# A nanobody against a Chloroflexota STAS domain-containing protein

Target sequence: MSDSESSICLHPNGYIEVIFRGVVRSSRLAELIEEAQRLSEKYSSINVLIDGRNGATSRTARSFSTMMRMGRFPNVTQLIILTTDDPARIDAIRGPGVVTSILTSALGFRPIYTSDEAEARRLAAKK

Starting nanobody (VHH) sequence: QVQLQESGGGLVQAGGSLRLSCAASGSTFNIFVMGWYRQAPGKQRELVAAITSDGYTVYANSVKGRFTISRDNAANTVYLQMNSLKPEDTAVYYCNVMQFVGPRRRQGYWGQGTQVTVSS

This is the structural model for those sequences.
Amino acid sequence: MSDSESSICLHPNGYIEVIFRGVVRSSRLAELIEEAQRLSEKYSSINVLIDGRNGATSRTARSFSTMMRMGRFPNVTQLIILTTDDPARIDAIRGPGVVTSILTSALGFRPIYTSDEAEARRLAAKK
Amino acid sequence: QVQLQESGGGLVQAGGSLRLSCAASGSTFNIFVMGWYRQAPGKQRELVAAITSDGYTVYANSVKGRFTISRDNAANTVYLQMNSLKPEDTAVYYCNVMQFVGPRRRQGYWGQGTQVTVSS
């Protein structure tokens, strides 16, 4: 899958939904960050759901520096990351250090990880 | 406010080594990332290495295996050991520190920069 197929929208249930496809390179990451900022600025508080079952951010210095430079989300209160626990999809790009550090830097708190889609959507919709 | 004091730059022959230091002082609570960027003439500033408060490190591909970042959390000091230096490493090196100043607020600080020049 190409990271150009990654998407972001405001979900009808009142949260920002990000869907990662493939390895999201730093240029695509920057685009997704800008759109998340634009969507989130309309709200005093909003949650974000990242569907990472079929994609993730690259674990490069460039992606880290992009998130550090651009990743300001003052109105995001909860970040939920929907993952896969399928062993056949084990990939180095989901290493906890880079992803955790980037997301912690962007949000100032730890994300919630789950492989349960219904739970992820329930958490994202929670006020 | 955080103040940064850099040291360790200079002129060195290719193949040589330098150690950069950056000490943070002032209101240094909740510093969660310390790192080094560099900027060569006519180029954009790029990340060289960063280290988180829990010890995770990130390196630019061009410096992996040659440079080592470390930090002393008690002293709020970050170090960059630069070995096997090449002329391409010539740049001004900037210390960068990121601090949580609220639950979802962060503040970055930059050093004045220190010149590293690698002669062939």
């Amino acid at each position: 899958m190409s990271d150009s197929e990654s998407s972001i929208c405001l979900h009808p249930n009142g949260y920002i939904e990000v869907i990662f496809r493939g390895v999201v390179r730093s240029s695509r990451l920057a685009e997704l960050i800008e759109e998340a900022q634009r969507l989130s600025e309309k709200y005093s508080s909003i949650n974000v759901l990242i569907d990472g079952r079929n994609g993730a951010t690259s674990r490069t210095a460039r992606s880290f520096s992009t998130m550090m430079r651009m990743g300001r989300f003052p109105n995001v209160t909860q970040l939920i990351i929907l993952t896969t626990d399928d062993p056949a999809r084990i990939d180095a790009i989901r290493g906890p250090g880079v992803v955790t550090s980037i997301l912690t830097s962007a949000l100032g708190f730890r994300p919630i990880y789950t492989s349960d889609e219904a739970e992820a959507r329930r958490l994202a919709a929670k006020k | 406010q955080v103040q940064l004091q850099e040291s360790g730059g200079g002129l060195v022959q290719a193949g040589g080594s330098l150690r950069l230091s950056c000490a943070a002082s002032g209101s240094t609570f909740n510093i969660f990332v310390m790192g080094w960027y560099r900027q060569a003439p006519g180029k954009q500033r790029e990340l060289v290495a960063a280290i988180t408060s829990d010890g995770y490190t990130v390196y630019a591909n061009s410096v992996k295996g040659r440079f080592t970042i470390s930090r002393d959390n008690a002293a709020n000091t970050v170090y960059l050991q630069m070995n096997s230096l090449k002329p391409e490493d010539t740049a001004v090196y900037y210390c960068n520190v990121m601090q949580f100043v609220g639950p979802r607020r962060r503040q970055g600080y930059w050093g004045q920069g220190t010149q590293v020049t690698v002669s062939s």

The site on this STAS domain-containing protein combines helices and loops. The target's helices contribute Ala61, Phe64, Ser65, Met68, Val98, Ser101, Ser105, Ala106 and Leu107, and its loops add Gly71 to Pro74, Gly108 and Phe109.

Every structure and every effect on binding here is computed, not measured. Numbering is sequential along each chain and follows no antibody scheme. Each step modifies the parent, meaning the best design so far. The first parent is the starting nanobody, which the prediction cannot place reliably on the target.

## CDR3 and CDR1

Step 1 is p.Arg106Ile in CDR3. Computationally, this binder compares unfavorably with the parent, and the substitution is dropped. Neither version has a dependable position on the target, so contacts cannot explain the difference.

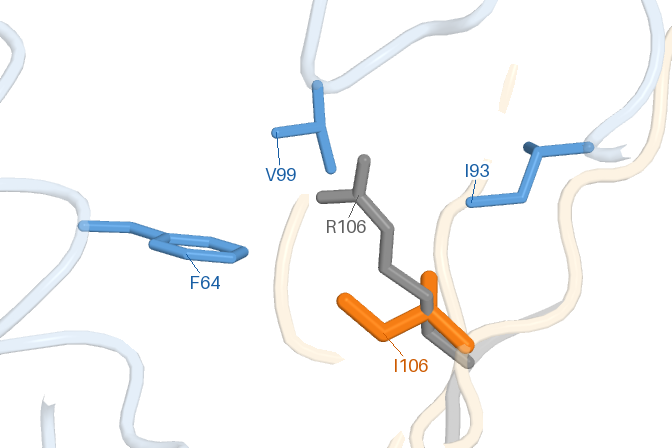
The p.Arg106Ile substitution near target Phe64, Ile93 and Val99, with the parent laid onto the variant's pose (old side chain gray, new one orange, target residues blue). The close-ups each come from a single predicted structure, whose polar contacts are dashed; the text counts only contacts that most of the models share.

Step 2 pairs p.Phe32Arg in CDR1 with p.Gly102Arg in CDR3. Predicted affinity is greatly improved, and both are carried forward. A defined complex appears, in which binder Arg32 hydrogen-bonds to the backbone of target Thr104 and rests against target Ser105, despite the like charge of target Arg110 nearby. Arginine can donate hydrogen bonds that a phenylalanine ring cannot. Binder Arg102 makes no consistent contact, but the step does not separate the two contributions.

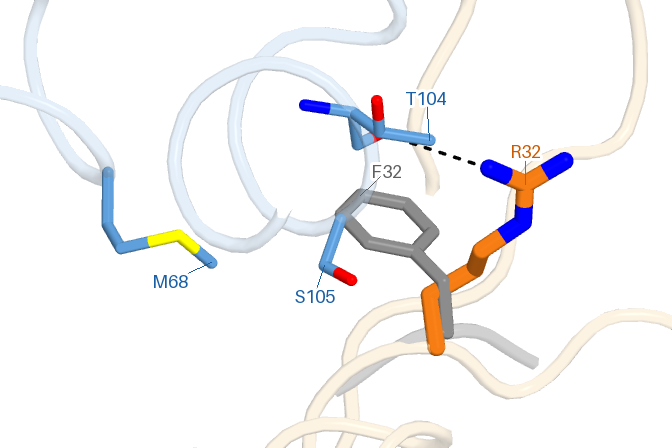
The p.Phe32Arg substitution with target Met68, Thr104 and Ser105.

If we introduce p.Val33Met in CDR1 and p.Arg104Trp in CDR3, as step 3 does, we see much looser predicted binding, and the parent stays. In the parent, Val33 sits against target Phe64, Met68 and Ala106, while binder Arg104 hydrogen-bonds to the backbone of target Val76 and leans on target Phe109. The variant has no reliable placement. A longer side chain at 33 or a broad, rigid ring at 104 may crowd the interface.

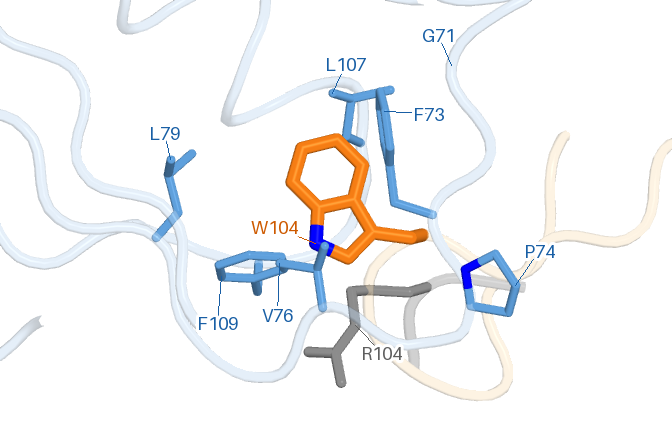
The p.Arg104Trp substitution among target Phe73, Pro74, Val76, Leu107 and Phe109.

When it comes to step 4, p.Arg104Gly, modelled binding gets worse, and the change is not kept. Without a side chain, binder residue 104 loses its hydrogen bond to target Val76 and its packing against Phe109, and only grazes target Phe73, Pro74, Leu107 and Gly108. These light touches apparently do not repay the loss.

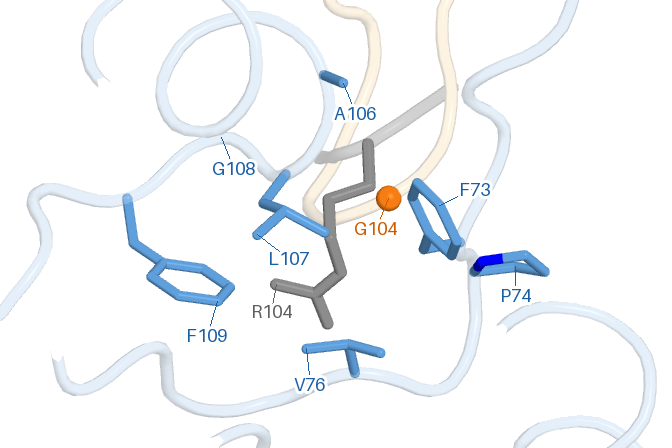
The p.Arg104Gly substitution with target Phe73, Pro74, Val76 and Leu107 to Phe109.

## CDR2 and the helical face

Step 5 combines p.Ala50Met and p.Tyr59Ile in CDR2. According to the prediction, they make the binder far worse at holding the target, and both are dropped. The parent's Ala50 lies against target Phe64, whereas its Tyr59 only brushes target Ala61. The variant cannot be placed with confidence. Methionine may be too large for a space that alanine fits, although the change at 59 could also be responsible.

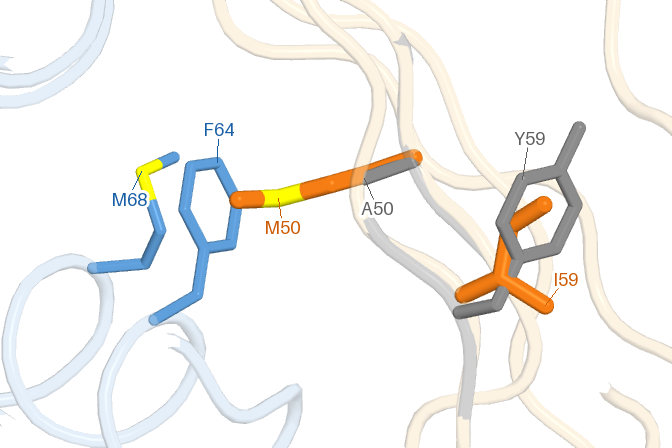
The p.Ala50Met and p.Tyr59Ile variant laid onto the parent's pose, with target Phe64 and Met68.

## CDR3 and CDR1 around the target's loops

Step 6 combines p.Arg104Gly and p.Arg105Val in CDR3. Computationally, this binder compares favorably with the parent and replaces it. Binder Arg105 has no lasting target contact, whereas Val105 rests on target Pro74. Binder Gly104 trades the arginine's contacts for backbone-to-backbone hydrogen bonds with target Phe73 and Leu107, and binder Pro103 now meets target Phe109.

Glycine alone is a loss on the same parent in step 4, so adding valine makes the difference. It plausibly settles the loop where glycine can bring its backbone close to the target's.

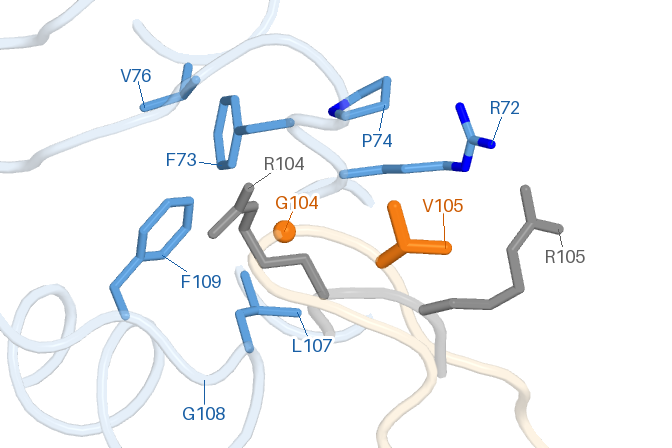
The p.Arg104Gly and p.Arg105Val substitutions with target Phe73, Pro74, Val76, Leu107 and Phe109.

For step 7, p.Arg106Asn, predicted affinity is improved, and the variant becomes the parent. Binder Arg106 hydrogen-bonds to the backbone of target Met68 and lies against Leu107; Asn106 bonds to the backbone of target Ala106 instead. Meanwhile, binder Arg32 loses the packing and backbone hydrogen bond it has by now with target Ser105. A short polar side chain may suit this closely approaching loop, though the contacts alone do not explain the net gain.

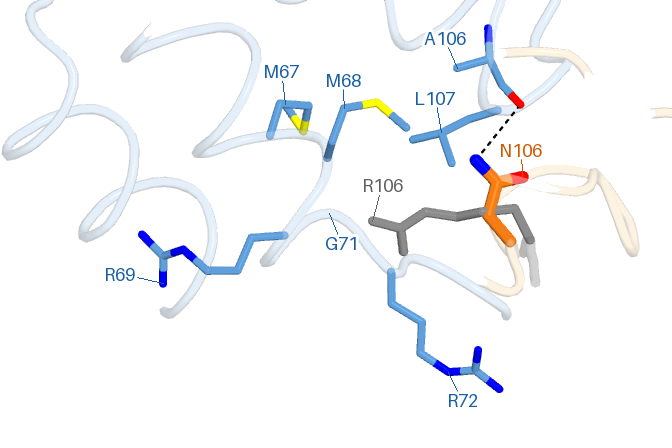
The p.Arg106Asn substitution with target Met68, Arg69, Arg72, Ala106 and Leu107.

If we introduce p.Arg32Phe and p.Asn106Gln in step 8, we see much looser predicted binding, so neither is kept. The parent's Arg32 touches target Ala106, and its Asn106 bonds to the same residue's backbone. The variant has no trustworthy binding geometry. Glutamine's extra methylene may misplace the amide, or the loss of arginine may unsettle CDR1.

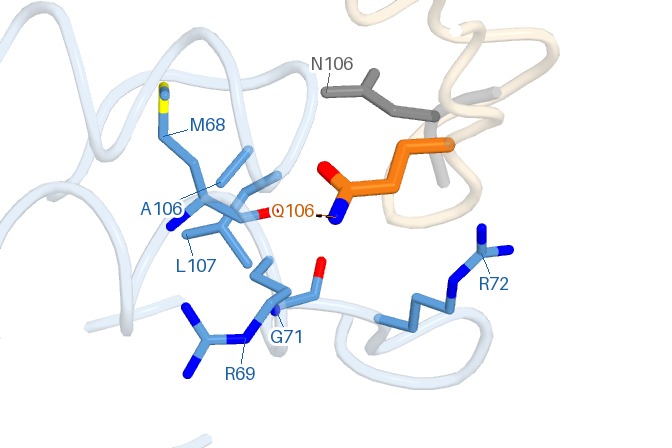
The p.Asn106Gln substitution with target Met68, Arg72, Ala106 and Leu107.

When it comes to step 9, p.Val33Asn with p.Pro103Ile, modelled binding gets far worse, and the parent stands. Its Val33 contacts target Phe64, Met68 and Ala106, and its Pro103 contacts target Phe109, while the variant's position is uncertain. Asparagine brings a polar group to a nonpolar patch, and isoleucine removes proline's restraint on CDR3. Either could account for the result.

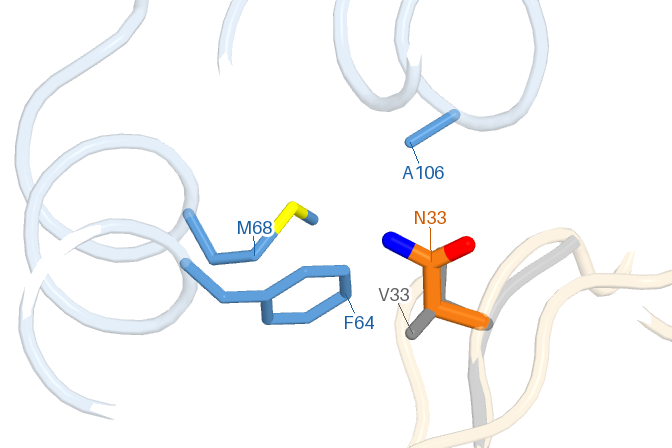
The p.Val33Asn substitution laid onto the parent's pose, with target Phe64, Met68 and Ala106.

Step 10 pairs p.Arg32Asp in CDR1 with p.Phe100Gly in CDR3. According to the prediction, the binder becomes far worse at holding the target, and the pair is discarded. In the parent, Arg32 meets target Ala106 and Phe100 meets target Leu107. No dependable complex emerges for the variant, and this step cannot distinguish the effect of reversing a charge from that of removing a ring.

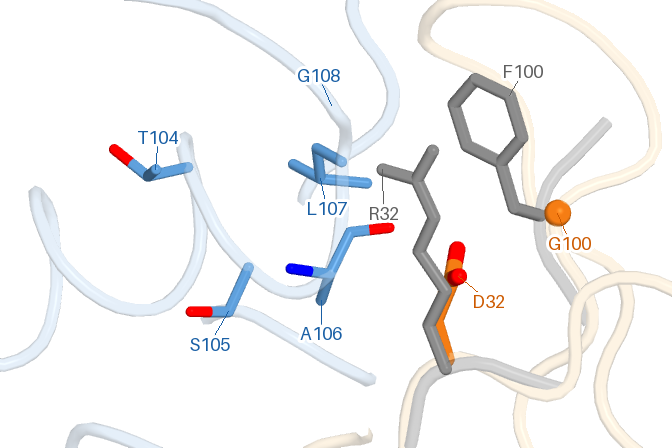
The p.Arg32Asp and p.Phe100Gly variant laid onto the parent's pose, with target Thr104 to Gly108.

## The CDRs around target Phe64 and Ala106

Step 11 is p.Val58Ile in CDR2. Computationally, the variant binds comparably to the parent, which is retained. Binder Val58 lies against target Ala61 and Phe64, and isoleucine keeps those contacts while also reaching target Thr60. There seems to be room for the extra carbon but little reward for it.

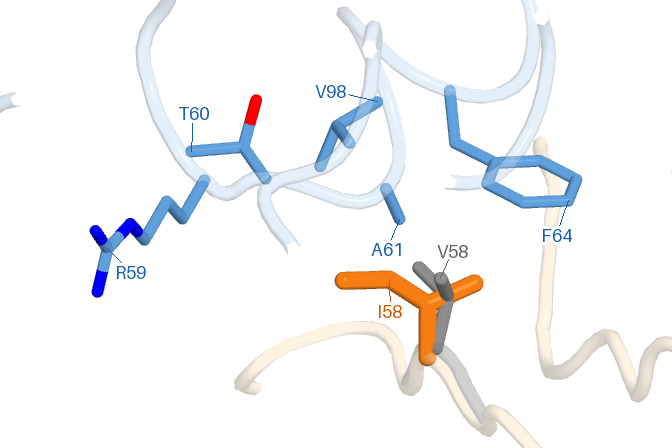
The p.Val58Ile substitution with target Thr60, Ala61 and Phe64.

For step 12, p.Val33Pro, predicted affinity is severely compromised, and valine stays. The parent's packing against target Phe64, Met68 and Ala106 gives way to a complex the prediction cannot define. Proline is nonpolar and close to valine in size, so the likely problem is its ring, which restricts the backbone, removes an amide hydrogen and presents a different shape.

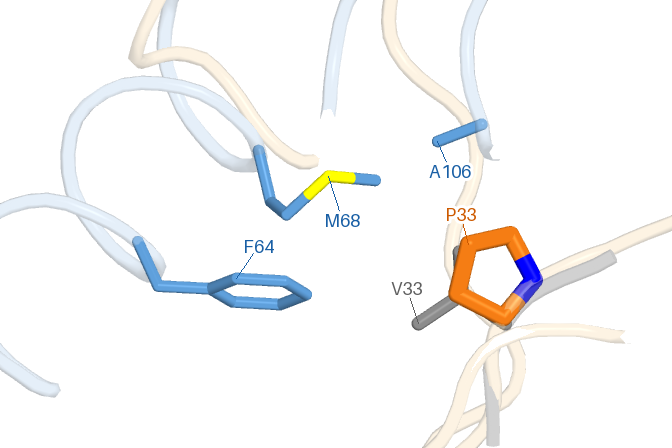
The p.Val33Pro variant laid onto the parent's pose, with target Phe64, Met68 and Ala106.

If we introduce p.Arg32Phe and p.Val105Thr in step 13, we see much looser predicted binding, and both are dropped. The parent's Arg32 and Val105 rest on target Ala106 and Pro74 respectively, while the variant has no secure placement. Threonine keeps valine's shape but puts a hydroxyl into a nonpolar contact. Phenylalanine at 32 also features in step 8, which casts suspicion on it without isolating it.

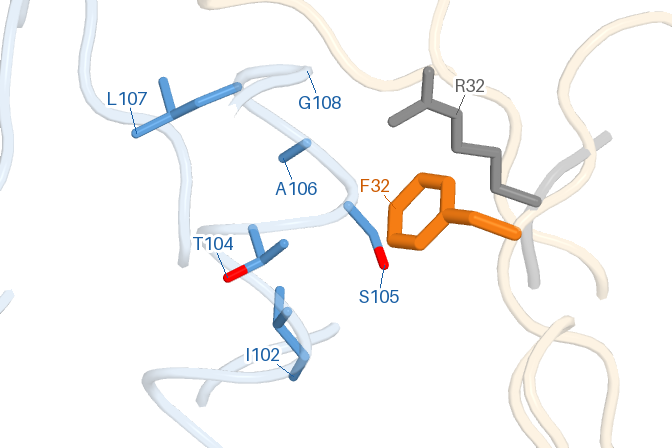
The p.Arg32Phe substitution with target Ile102 and Thr104 to Gly108.

When it comes to step 14, p.Thr52Leu in CDR2 with p.Phe100Gly in CDR3, modelled binding gets better, and both are carried forward. Binder Thr52 touches only target Ser105, whereas Leu52 spans target Phe64, Ser101, Ser105 and Ala106. Binder Gly100 gives up the ring's contact with target Leu107, but binder Arg32 now lies against that leucine and hydrogen-bonds to its backbone. Elsewhere, binder Asp54 gains contact with target Ser105, binder Val33 loses target Met68, and binder Tyr56 loses target Phe64.

Leucine's wider nonpolar reach is a plausible source of the gain, though it is not tested alone. Since Gly100 is tolerated here, Asp32 becomes the likelier cause of the loss in step 10.

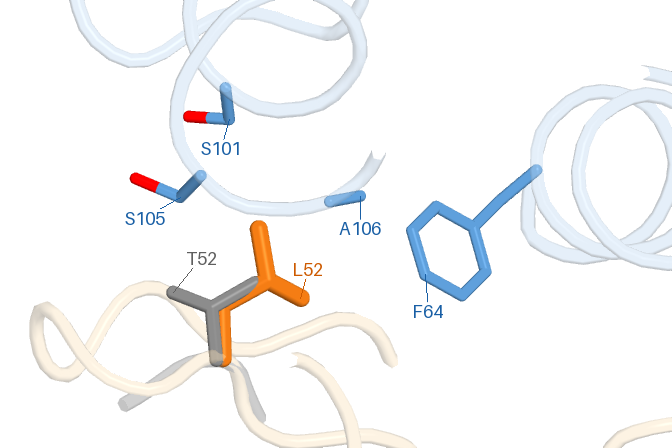
The p.Thr52Leu substitution with target Phe64, Ser101, Ser105 and Ala106.

Step 15 combines p.Val33Glu and p.Leu52Thr. According to the prediction, they make the binder far worse at holding the target, and the parent is kept. The binder sits differently: its Glu33 leaves target Phe64 and Ala106 to lie against target Arg59 and Val98, forming a salt bridge with the arginine. Of the leucine's partners, binder Thr52 retains only target Phe64. The new charge pair apparently cannot make up for the lost nonpolar fit.

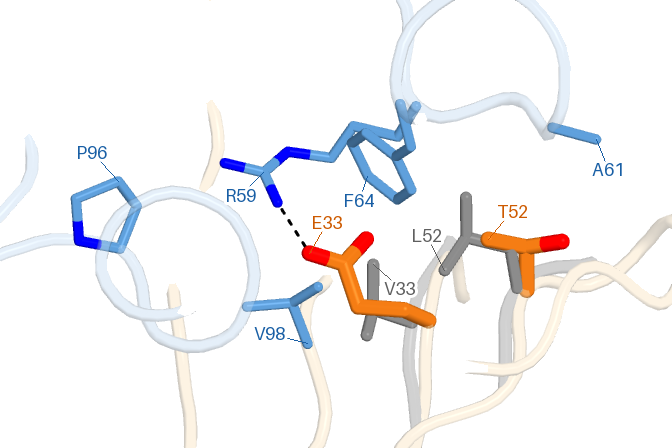
The p.Leu52Thr and p.Val33Glu substitutions with target Arg59, Phe64 and Val98, the parent laid onto the variant's pose.

## The interface as a whole

The best design is the one from step 14, whose complex is confidently modelled and whose predicted binding is far better than at the start. It carries p.Phe32Arg, p.Thr52Leu, p.Phe100Gly, p.Gly102Arg, p.Arg104Gly, p.Arg105Val and p.Arg106Asn.

Final sequence: QVQLQESGGGLVQAGGSLRLSCAASGSTFNIRVMGWYRQAPGKQRELVAAILSDGYTVYANSVKGRFTISRDNAANTVYLQMNSLKPEDTAVYYCNVMQGVRPGVNQGYWGQGTQVTVSS

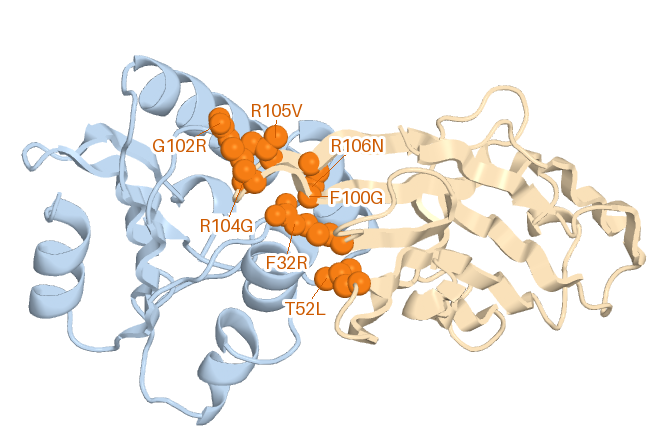
The whole final complex, with the target pale blue, the binder pale orange and side chains that differ from the start as orange spheres.

The predictions favor a nonpolar cover over target Phe64, supplied by binder Val33, Leu47, Ala50, Leu52 and either valine or isoleucine at 58. Around it, binder Tyr37, Tyr56 and Met98 meet target Ser65, Ser101 and Met68 respectively, and binder Asp54 hydrogen-bonds to target Ser105.

They also favor hydrogen bonds to the target's backbone at Phe73, Ala106 and Leu107. On the binder, this means a long donor such as arginine at 32, a short amide at 106, and glycine at 104 provided valine accompanies it at 105. That valine and binder Pro103 flank the glycine with nonpolar contacts to target Pro74 and Phe109.

The clearest things to avoid in the binder are proline at 33 and Gly104 while 105 is still arginine. From paired substitutions only, the predictions also disfavor longer or polar residues at 33, phenylalanine or aspartate at 32, added bulk at 50, and replacing Pro103, Val105 or Asn106.